The target is a bacterial flavodoxin-like domain-containing protein.

Target sequence: MQILIVYDSFFGNTEQIARQIGEALDKTHKVETVRAGDATAEMTTAAELLIVGSPTRGFRPSEDTARFLDLFGRGSLDGKKVAAFDTRIPVETIQSGLLRFIVNKGGYAAPAIAKKLERSGARLIAPPEGFFVNGTEGPLKEGELERAAAWARSLISG

Starting minibinder sequence: SKEEEKMKKGIKALIKYLDIIFELEAESEDPDDIYVIPDEAHYKLSPEDQEALDFYLEKEGFFQY

A model of the two together, with the target as the first chain:
């Protein structure tokens, strides 16, 4: 299977998740892992599975991730298998009531990514996944790399 | 101070952002739209309010994961 992983990252947390996903799959599949700013529509066309990951920035995907998703019009991804992930802070660590309210309204990157891909015709093969960071710059919560590898393997076993 | 003024502008932009979120939710016909509404609401703000909101969110730790 040919797999494309598209990610963005500012502090390395999302990159670590993306690379762990790739490493979990690249012994049995052809995996290409690229930053969102370098990803093209042609690379997406070649892939049988597209995995898109972004940090959650201001309740949304990063700008480069959003720009990558904007490459696809309605129907342009018809039948393509997709999955989405993000990195995020736990909602219970957010002290502002207004900000917690927005987060609870679905202000995470992965659900937005998944919905945008589905609007382009893609088939979401698993619920969007979030991986936790301990703070704004990281590090990843203990165990999240192992969880990412397991999540990646679950995408293809199914 | 200059930082305090930027934070005040950011809080005002946050209130506008919440108002837009509520408007989009009220107009939504697809329950799954809740997953894109925070993103869409951001881009309905003026460029000045987008900048002010992002400054506030960055200082609050919501911008760099």
């Amino acid at each position: 299977m040919q797999i494309l992983i598209v990610y963005d990252s500012f502090f390395g947390n999302t990159e670590q998740i993306a690379r762990q996903i790739g490493e979990a799959l690249d012994k049995t599949h052809k995996v290409e892992t690229v930053r969102a700013g370098d990803a093209t529509a042609e690379m997406t066309t070649a892939a049988e599975l597209l995995i898109v990951g972004s940090p959650t920035r201001g309740f949304r995907p990063s700008e480069d991730t959003a720009r990558f998703l904007d490459l696809f019009g309605r129907g342009s991804l018809d039948g393509k298998k997709v999955a989405a992930f993000d990195t995020r802070i736990p909602v219970e660590t957010i002290q502002s009531g207004l900000l917690r309210f927005i987060v609870n309204k679905g202000g995470y990157a992965a659900p937005a990514i998944a919905k945008k891909l589905e609007r382009s015709g893609a088939r979401l093969i698993a619920p969007p996944e979030g991986f936790f960071v301990n703070g704004t710059e990281g590090p990843l919560k203990e165990g999240e790399l192992e969880r990412a590898a397991a999540w990646a393997r679950s995408l293809i076993s199914g | 101070s200059k930082e305090e003024e930027k934070m005040k502008k950011g809080i005002k932009a946050l209130i506008k952002y919440l108002d837009i979120i509520f408007e989009l939710e009220a107009e939504s016909e697809d329950p799954d739209d809740i997953y894109v509404i925070p993103d869409e609401a951001h881009y309905k703000l003026s460029p000045e309010d987008q900048e002010a909101l992002d400054f506030y969110l960055e200082k609050e730790g919501f911008f760099q994961y």

All structures and binding effects here are computed estimates that only experiments could confirm.

What does Phe63Tyr do in the binder's C-terminal tail?

Prediction: Computed binding stays about the same, so the starting design remains the current lead. Either ring rests against the target's Arg57 and Gly58, and tyrosine's extra hydroxyl finds no new partner.

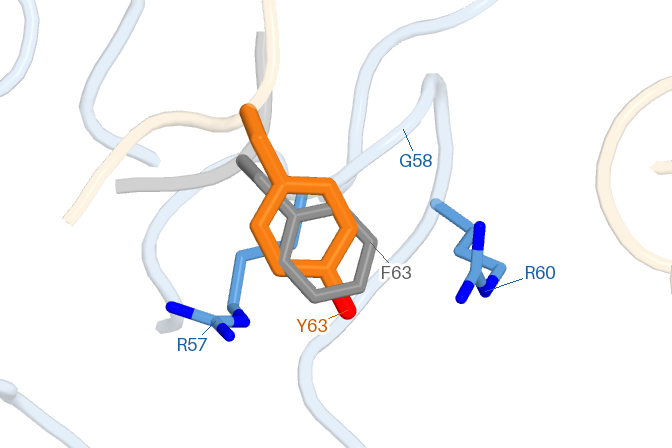
Phe63Tyr, with the old side chain in gray, the new one in orange and target residues Arg57, Gly58 and Arg60 in blue. These views use one predicted model apiece and draw its polar contacts as dashes; the text counts only contacts that most of the models share.

How does the binder respond to Gln64Thr, one position along?

Prediction: The variant scores about level with the current lead and is not kept. Glutamine only grazes the target's Arg57 and Thr136, whereas threonine hydrogen-bonds with Thr56 and Arg57 and nestles against Arg88, Ile89 and Val133. A busier interface does not necessarily mean tighter predicted binding.

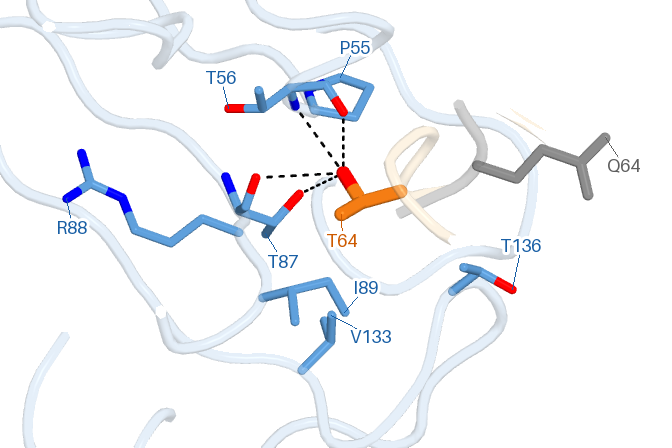
Gln64Thr among target residues Thr56, Arg88, Ile89, Val133 and Thr136.

What happens with Leu14Asn in the binder's first helix?

Prediction: Computed binding goes down sharply, and leucine stays. Leu14 lies against the target's Leu98 and Leu99, an oily patch on a helix, while the asparagine variant cannot be placed reliably on the target. A polar amide probably suits that patch poorly, and may also weaken the binder's helix.

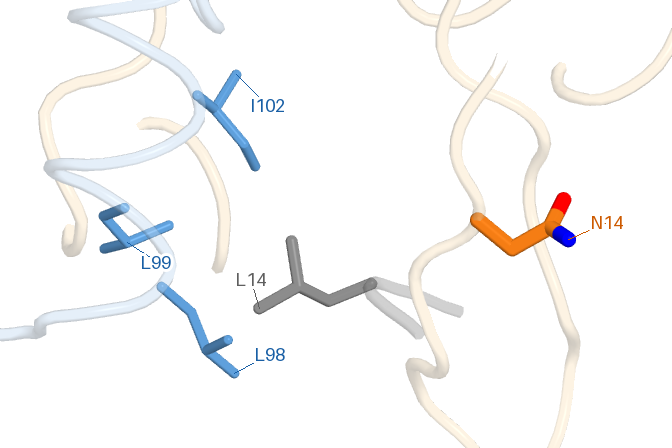
Leu14Asn, with the variant laid onto the earlier design's pose beside target residues Leu98, Leu99 and Ile102.

What if Phe63Asp puts a negative charge in the tail?

Prediction: The result is roughly a tie, and the current lead stands. Where phenylalanine leaned on the target's Arg57 and Gly58, aspartate forms a salt bridge with Arg57 and hydrogen bonds with Gly58 and Thr136. The binder's Phe62, however, loses its backbone bond to Gly58, so gains and losses may cancel.

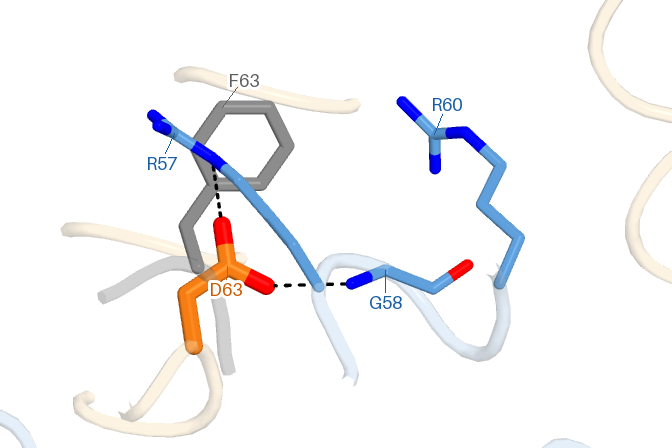
Phe63Asp next to the target's Arg57, Gly58 and Arg60.

How does Pro38Lys fare in the binder's second helix?

Prediction: This swap is predicted to impair binding and is dropped. Proline sits against Gly107 in a target loop, and with lysine no dependable bound arrangement emerges. A long, charged side chain may fit badly where a compact ring approaches the target's backbone.

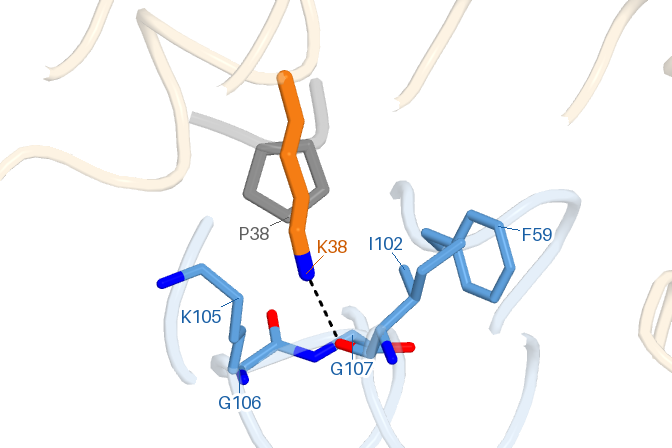
Pro38Lys with target residues Ile102, Lys105, Gly106 and Gly107.

What is the effect of Glu60Trp in the binder's third helix?

Prediction: The variant comes out far behind, so glutamate is retained. Glu60 touches the target's Leu99, which might seem to invite a hydrophobic replacement, yet the tryptophan variant has no convincing docked position. The bulky ring may crowd the interface, though there are no reliable contacts to confirm that.

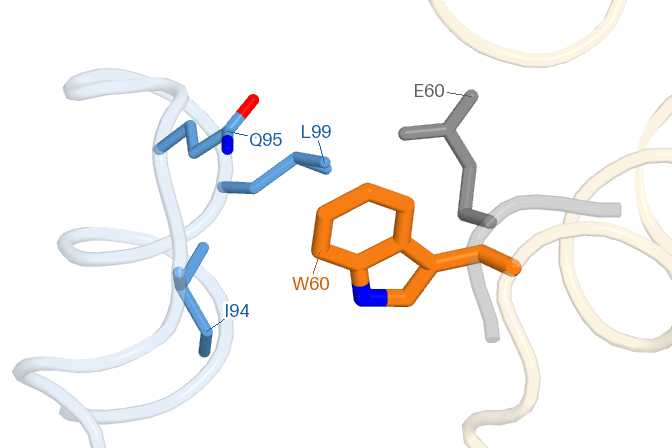
Glu60Trp near the target's Ile94, Gln95 and Leu99.

What does Tyr65Glu do at the very tip of the tail?

Prediction: The variant is predicted to bind more tightly and becomes the current lead. Tyrosine contacts only the target's Thr136. Glutamate keeps the backbone hydrogen bond to that residue and reaches into the target's loop and helix start from Ser9 to Thr14, bonding to the Ser9 and Thr14 side chains and the backbone of Phe10, Phe11, Asn13 and Thr14.

In flavodoxins, this loop typically cradles the phosphate of the flavin cofactor. Its hydroxyls and backbone amides plausibly welcome a negatively charged carboxylate too.

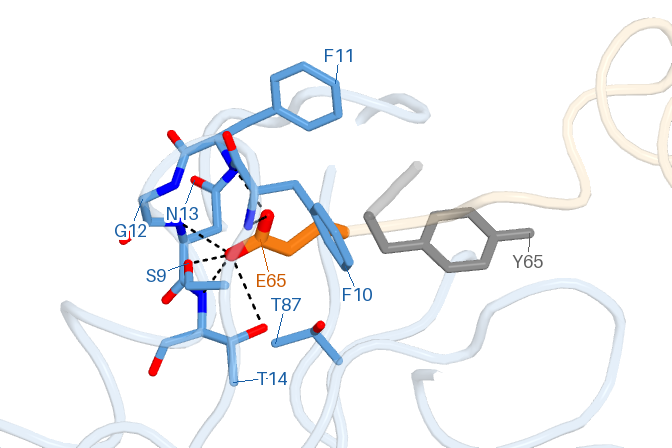
Tyr65Glu with the target segment from Ser9 to Thr14.

Does shortening an acid with Glu40Asp matter in the second helix?

Prediction: Computed binding hardly moves, and the swap is left aside. Glu40 forms a salt bridge with the target's Arg119, while the shorter aspartate holds no lasting contact. That bridge may be dispensable, or a new one between the binder's Asp33 and the target's Lys115 may compensate.

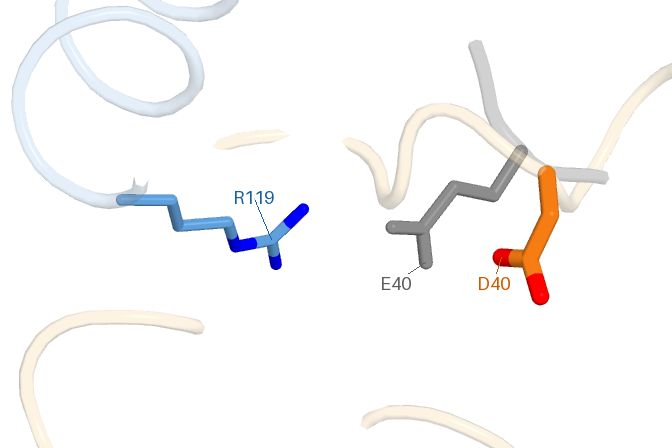
Glu40Asp and the target's Arg119.

What follows from Leu57Thr in the third helix?

Prediction: Neither version comes out clearly ahead, so leucine stays. Leu57 covers the target's Gly58 and Phe59, and the smaller threonine reaches only Phe59. The binder's Phe62 now settles against Gly58, which may make up the difference.

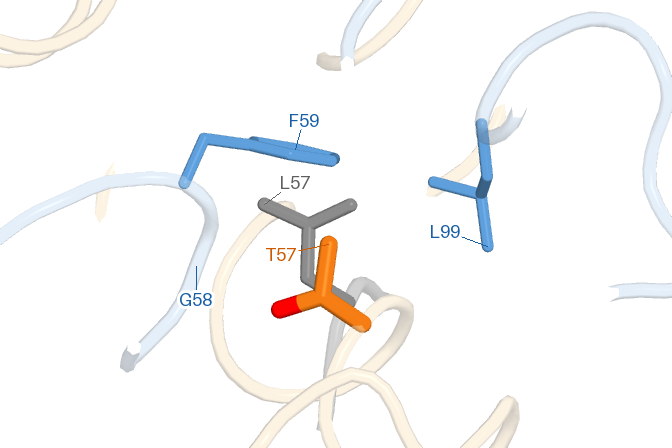
Leu57Thr facing target residues Gly58, Phe59 and Leu99.

And what about a ring at the same position, with Leu57Phe?

Prediction: This trial also scores about even, leaving the current lead in place. Phenylalanine meets the target's Gly58 and Phe59 just as leucine does. Elsewhere the binder's Gln64 gains contacts while its Leu14 and Tyr17 lose some, suggesting that the interface adjusts to the ring without net benefit.

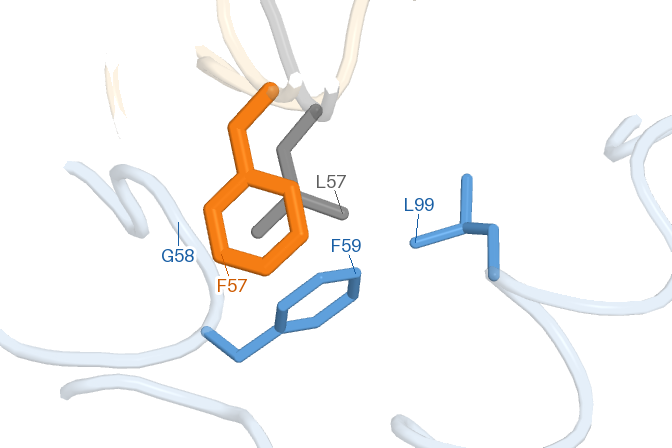
Leu57Phe alongside the target's Gly58, Phe59 and Leu99.

How does Leu57Tyr compare?

Prediction: It scores below the current lead and is discarded. Tyrosine still touches the target's Gly58 and Phe59, and the losses elsewhere, such as the binder's Tyr17 leaving Phe59, also occur with threonine or phenylalanine. The contacts therefore don't explain the drop. One possibility is a cost for partly burying a hydroxyl without a partner.

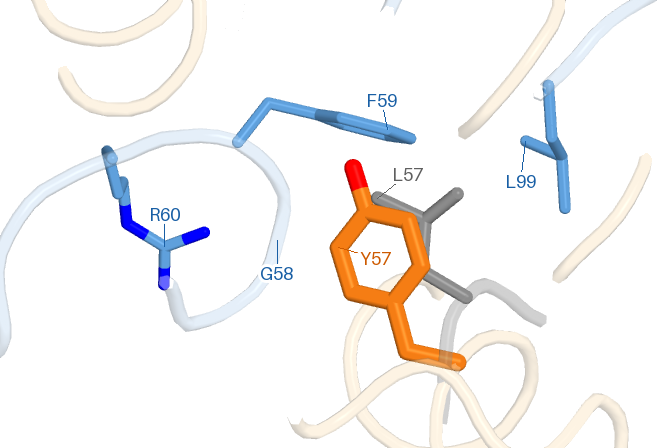
Leu57Tyr with target residues Gly58, Phe59, Arg60 and Leu99.

What happens when Tyr56Phe removes a hydroxyl from the third helix?

Prediction: Computed binding is essentially unchanged, and tyrosine is kept. Tyr56 presses on the target's Leu99, which phenylalanine merely brushes. Contacts made by the binder's first helix also shuffle, so this particular packing appears to have some slack.

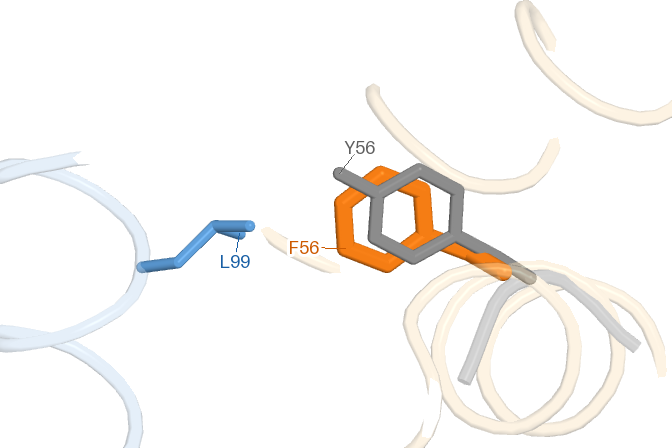
Tyr56Phe beside the target's Leu99.

What does Phe62Asp do near the base of the tail?

Prediction: The variant is predicted to bind much more weakly and is rejected. Phe62 sits in a hydrophobic cluster formed by the target's Phe59, Ile94, Leu99 and Val103, with its backbone hydrogen-bonded to Gly58. Aspartate yields no trustworthy model of the complex, probably because burying a charge among those side chains is costly.

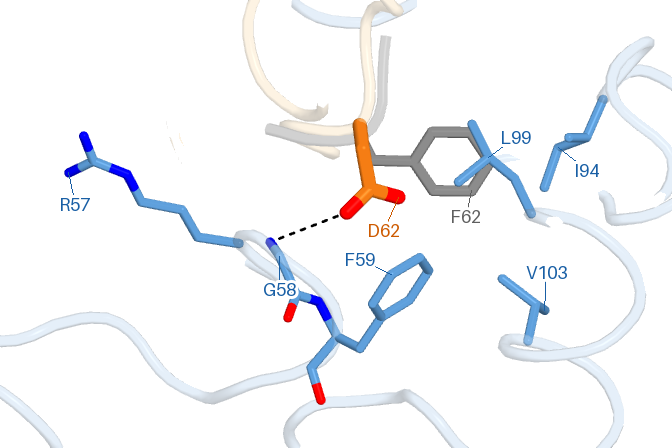
Phe62Asp with the target's Gly58, Phe59, Ile94, Leu99 and Val103.

How does the same site take Phe62Leu?

Prediction: Computed binding goes up, and Leu62 joins Glu65 in the current lead. Leucine preserves the backbone bond to the target's Gly58 and the packing with Phe59, Ile94 and Leu99, though it no longer reaches Val103. The binder's Gln64 also gains contact with the target's Thr56. A smaller residue that is still hydrophobic may let the tail seat more comfortably.

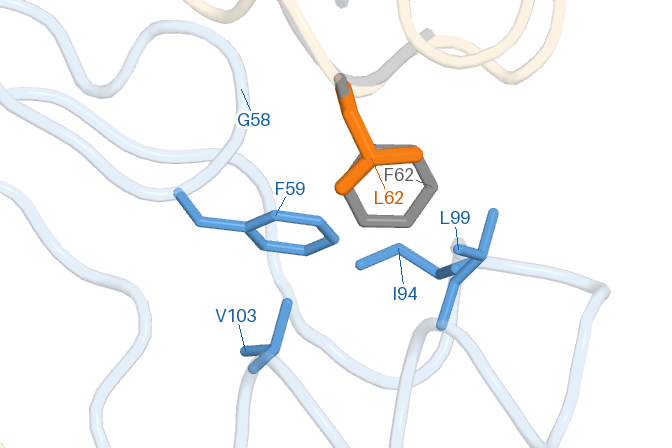
Phe62Leu amid target residues Gly58, Phe59, Ile94, Leu99 and Val103.

Back in the second helix, what comes of Pro38Leu?

Prediction: The variant comes out behind, so proline remains. Leucine leans on the target's Ile102 in place of Gly107, and the binder's Asp30 and Asp39 lose their salt bridges to the target's Lys115 and Lys116. Since lysine also lowers predicted binding here, proline's compact, rigid ring may help position the start of this helix.

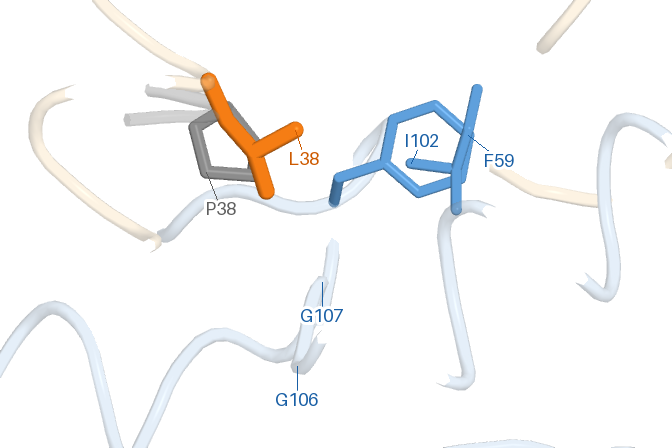
Pro38Leu near the target's Phe59, Ile102, Gly106 and Gly107.

What if Glu65Met makes the side chain at the tail's tip neutral?

Prediction: Computed binding holds roughly steady, and the current lead keeps glutamate. Methionine gives up the carboxylate's hydrogen bonds, but pairs its backbone with the target's Phe10, Phe11 and Thr136 and lies against those residues and Glu137. A charged side chain is apparently only one way to engage this site.

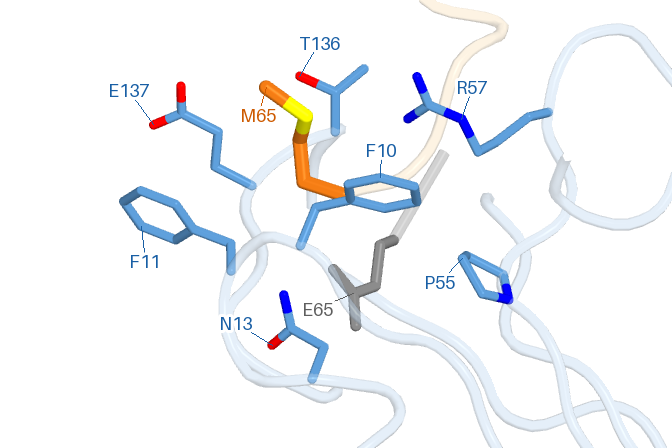
Glu65Met with target residues Phe10, Phe11, Asn13, Thr136 and Glu137.

Where does Glu65Ile land?

Prediction: This swap is predicted to impair binding and is not adopted. Isoleucine retains the backbone bond to the target's Thr136 but turns toward Thr87, Arg88, Ile89 and Val133, leaving the Ser9 to Thr14 segment. Glutamate and methionine both engage that segment, which suggests that staying in touch with it matters and that a short, branched side chain struggles to do so.

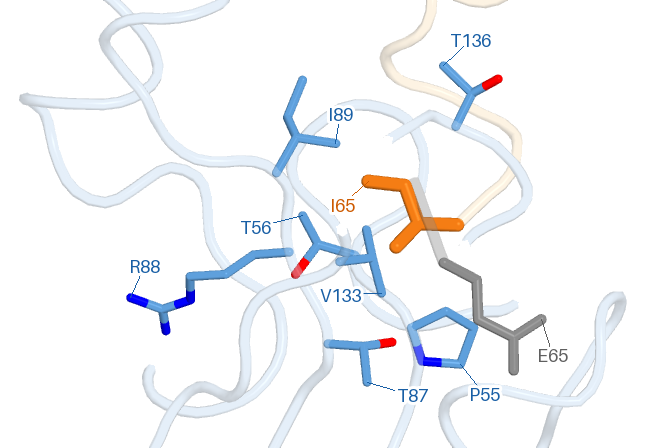
Glu65Ile among the target's Thr87, Arg88, Ile89, Val133 and Thr136.

What does Tyr35Pro do in the loop between the binder's first and second helices?

Prediction: The variant comes out far ahead and becomes the current lead. Tyrosine rests on the target's Pro111, whereas proline only skims Arg119, so direct contact is an unlikely explanation.

The gains appear in its neighbours. The backbone of the binder's Ile34 now hydrogen-bonds to the target's Lys115, while the binder's Val36 and Pro38 reach the target's Pro111 and Ile102, respectively. Proline restricts backbone motion and may hold the loop in a shape that fits, outweighing the salt bridges lost by the binder's Asp30 and Asp39.

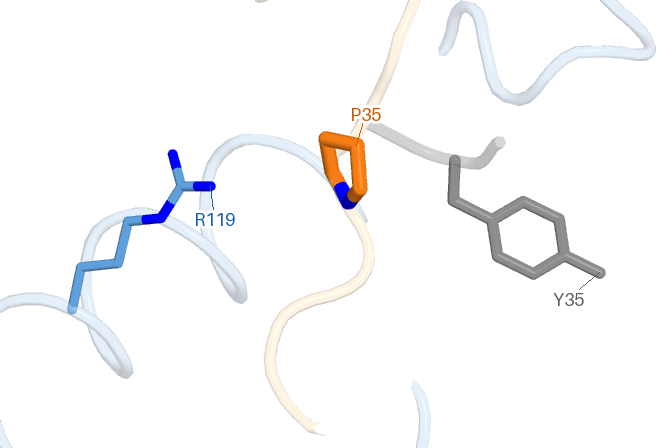
Tyr35Pro, with the old binder laid onto the new pose near the target's Arg119.

The best design overall combines Tyr35Pro, Phe62Leu and Tyr65Glu. It is predicted to bind far more tightly than the start, and its interface is modelled with confidence.

Final sequence: SKEEEKMKKGIKALIKYLDIIFELEAESEDPDDIPVIPDEAHYKLSPEDQEALDFYLEKEGLFQE

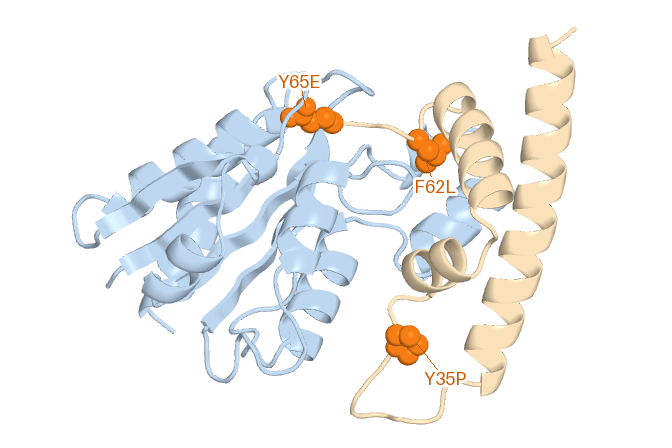
The whole final complex, with the target in pale blue, the binder in pale orange and side chains that differ from the start as orange spheres.

So what does this target want from a binder? The predictions favor a tail anchored at both ends. Binder position 62 needs a hydrophobic side chain against the target's Phe59 and Leu99, with leucine preferred to phenylalanine. Position 65 does best when it engages the target's loop around Phe10 and Phe11, as glutamate and methionine do about equally well.

Away from the tail, the predictions favor prolines at binder positions 35 and 38, probably to shape the stretch that meets the target's Gly107, Pro111 and Lys115. In the final model, the binder's Tyr17, Leu18, Ile21 and Phe22 cover the oily target helix carrying Leu98, Phe101 and Ile102, while binder acids pair with the target's Arg60, Lys105, Lys115 and Arg119, though most of these contacts are not probed directly. Leucine is also favored over asparagine at position 14, even though it no longer sits firmly on the target in that model.

Binder positions 40, 56, 63 and 64 tolerate the swaps tried, and 57 accepts threonine or phenylalanine. The predictions argue most strongly against asparagine at 14, tryptophan at 60 and aspartate at 62, and also against lysine or leucine at 38, tyrosine at 57, and isoleucine or tyrosine at 65.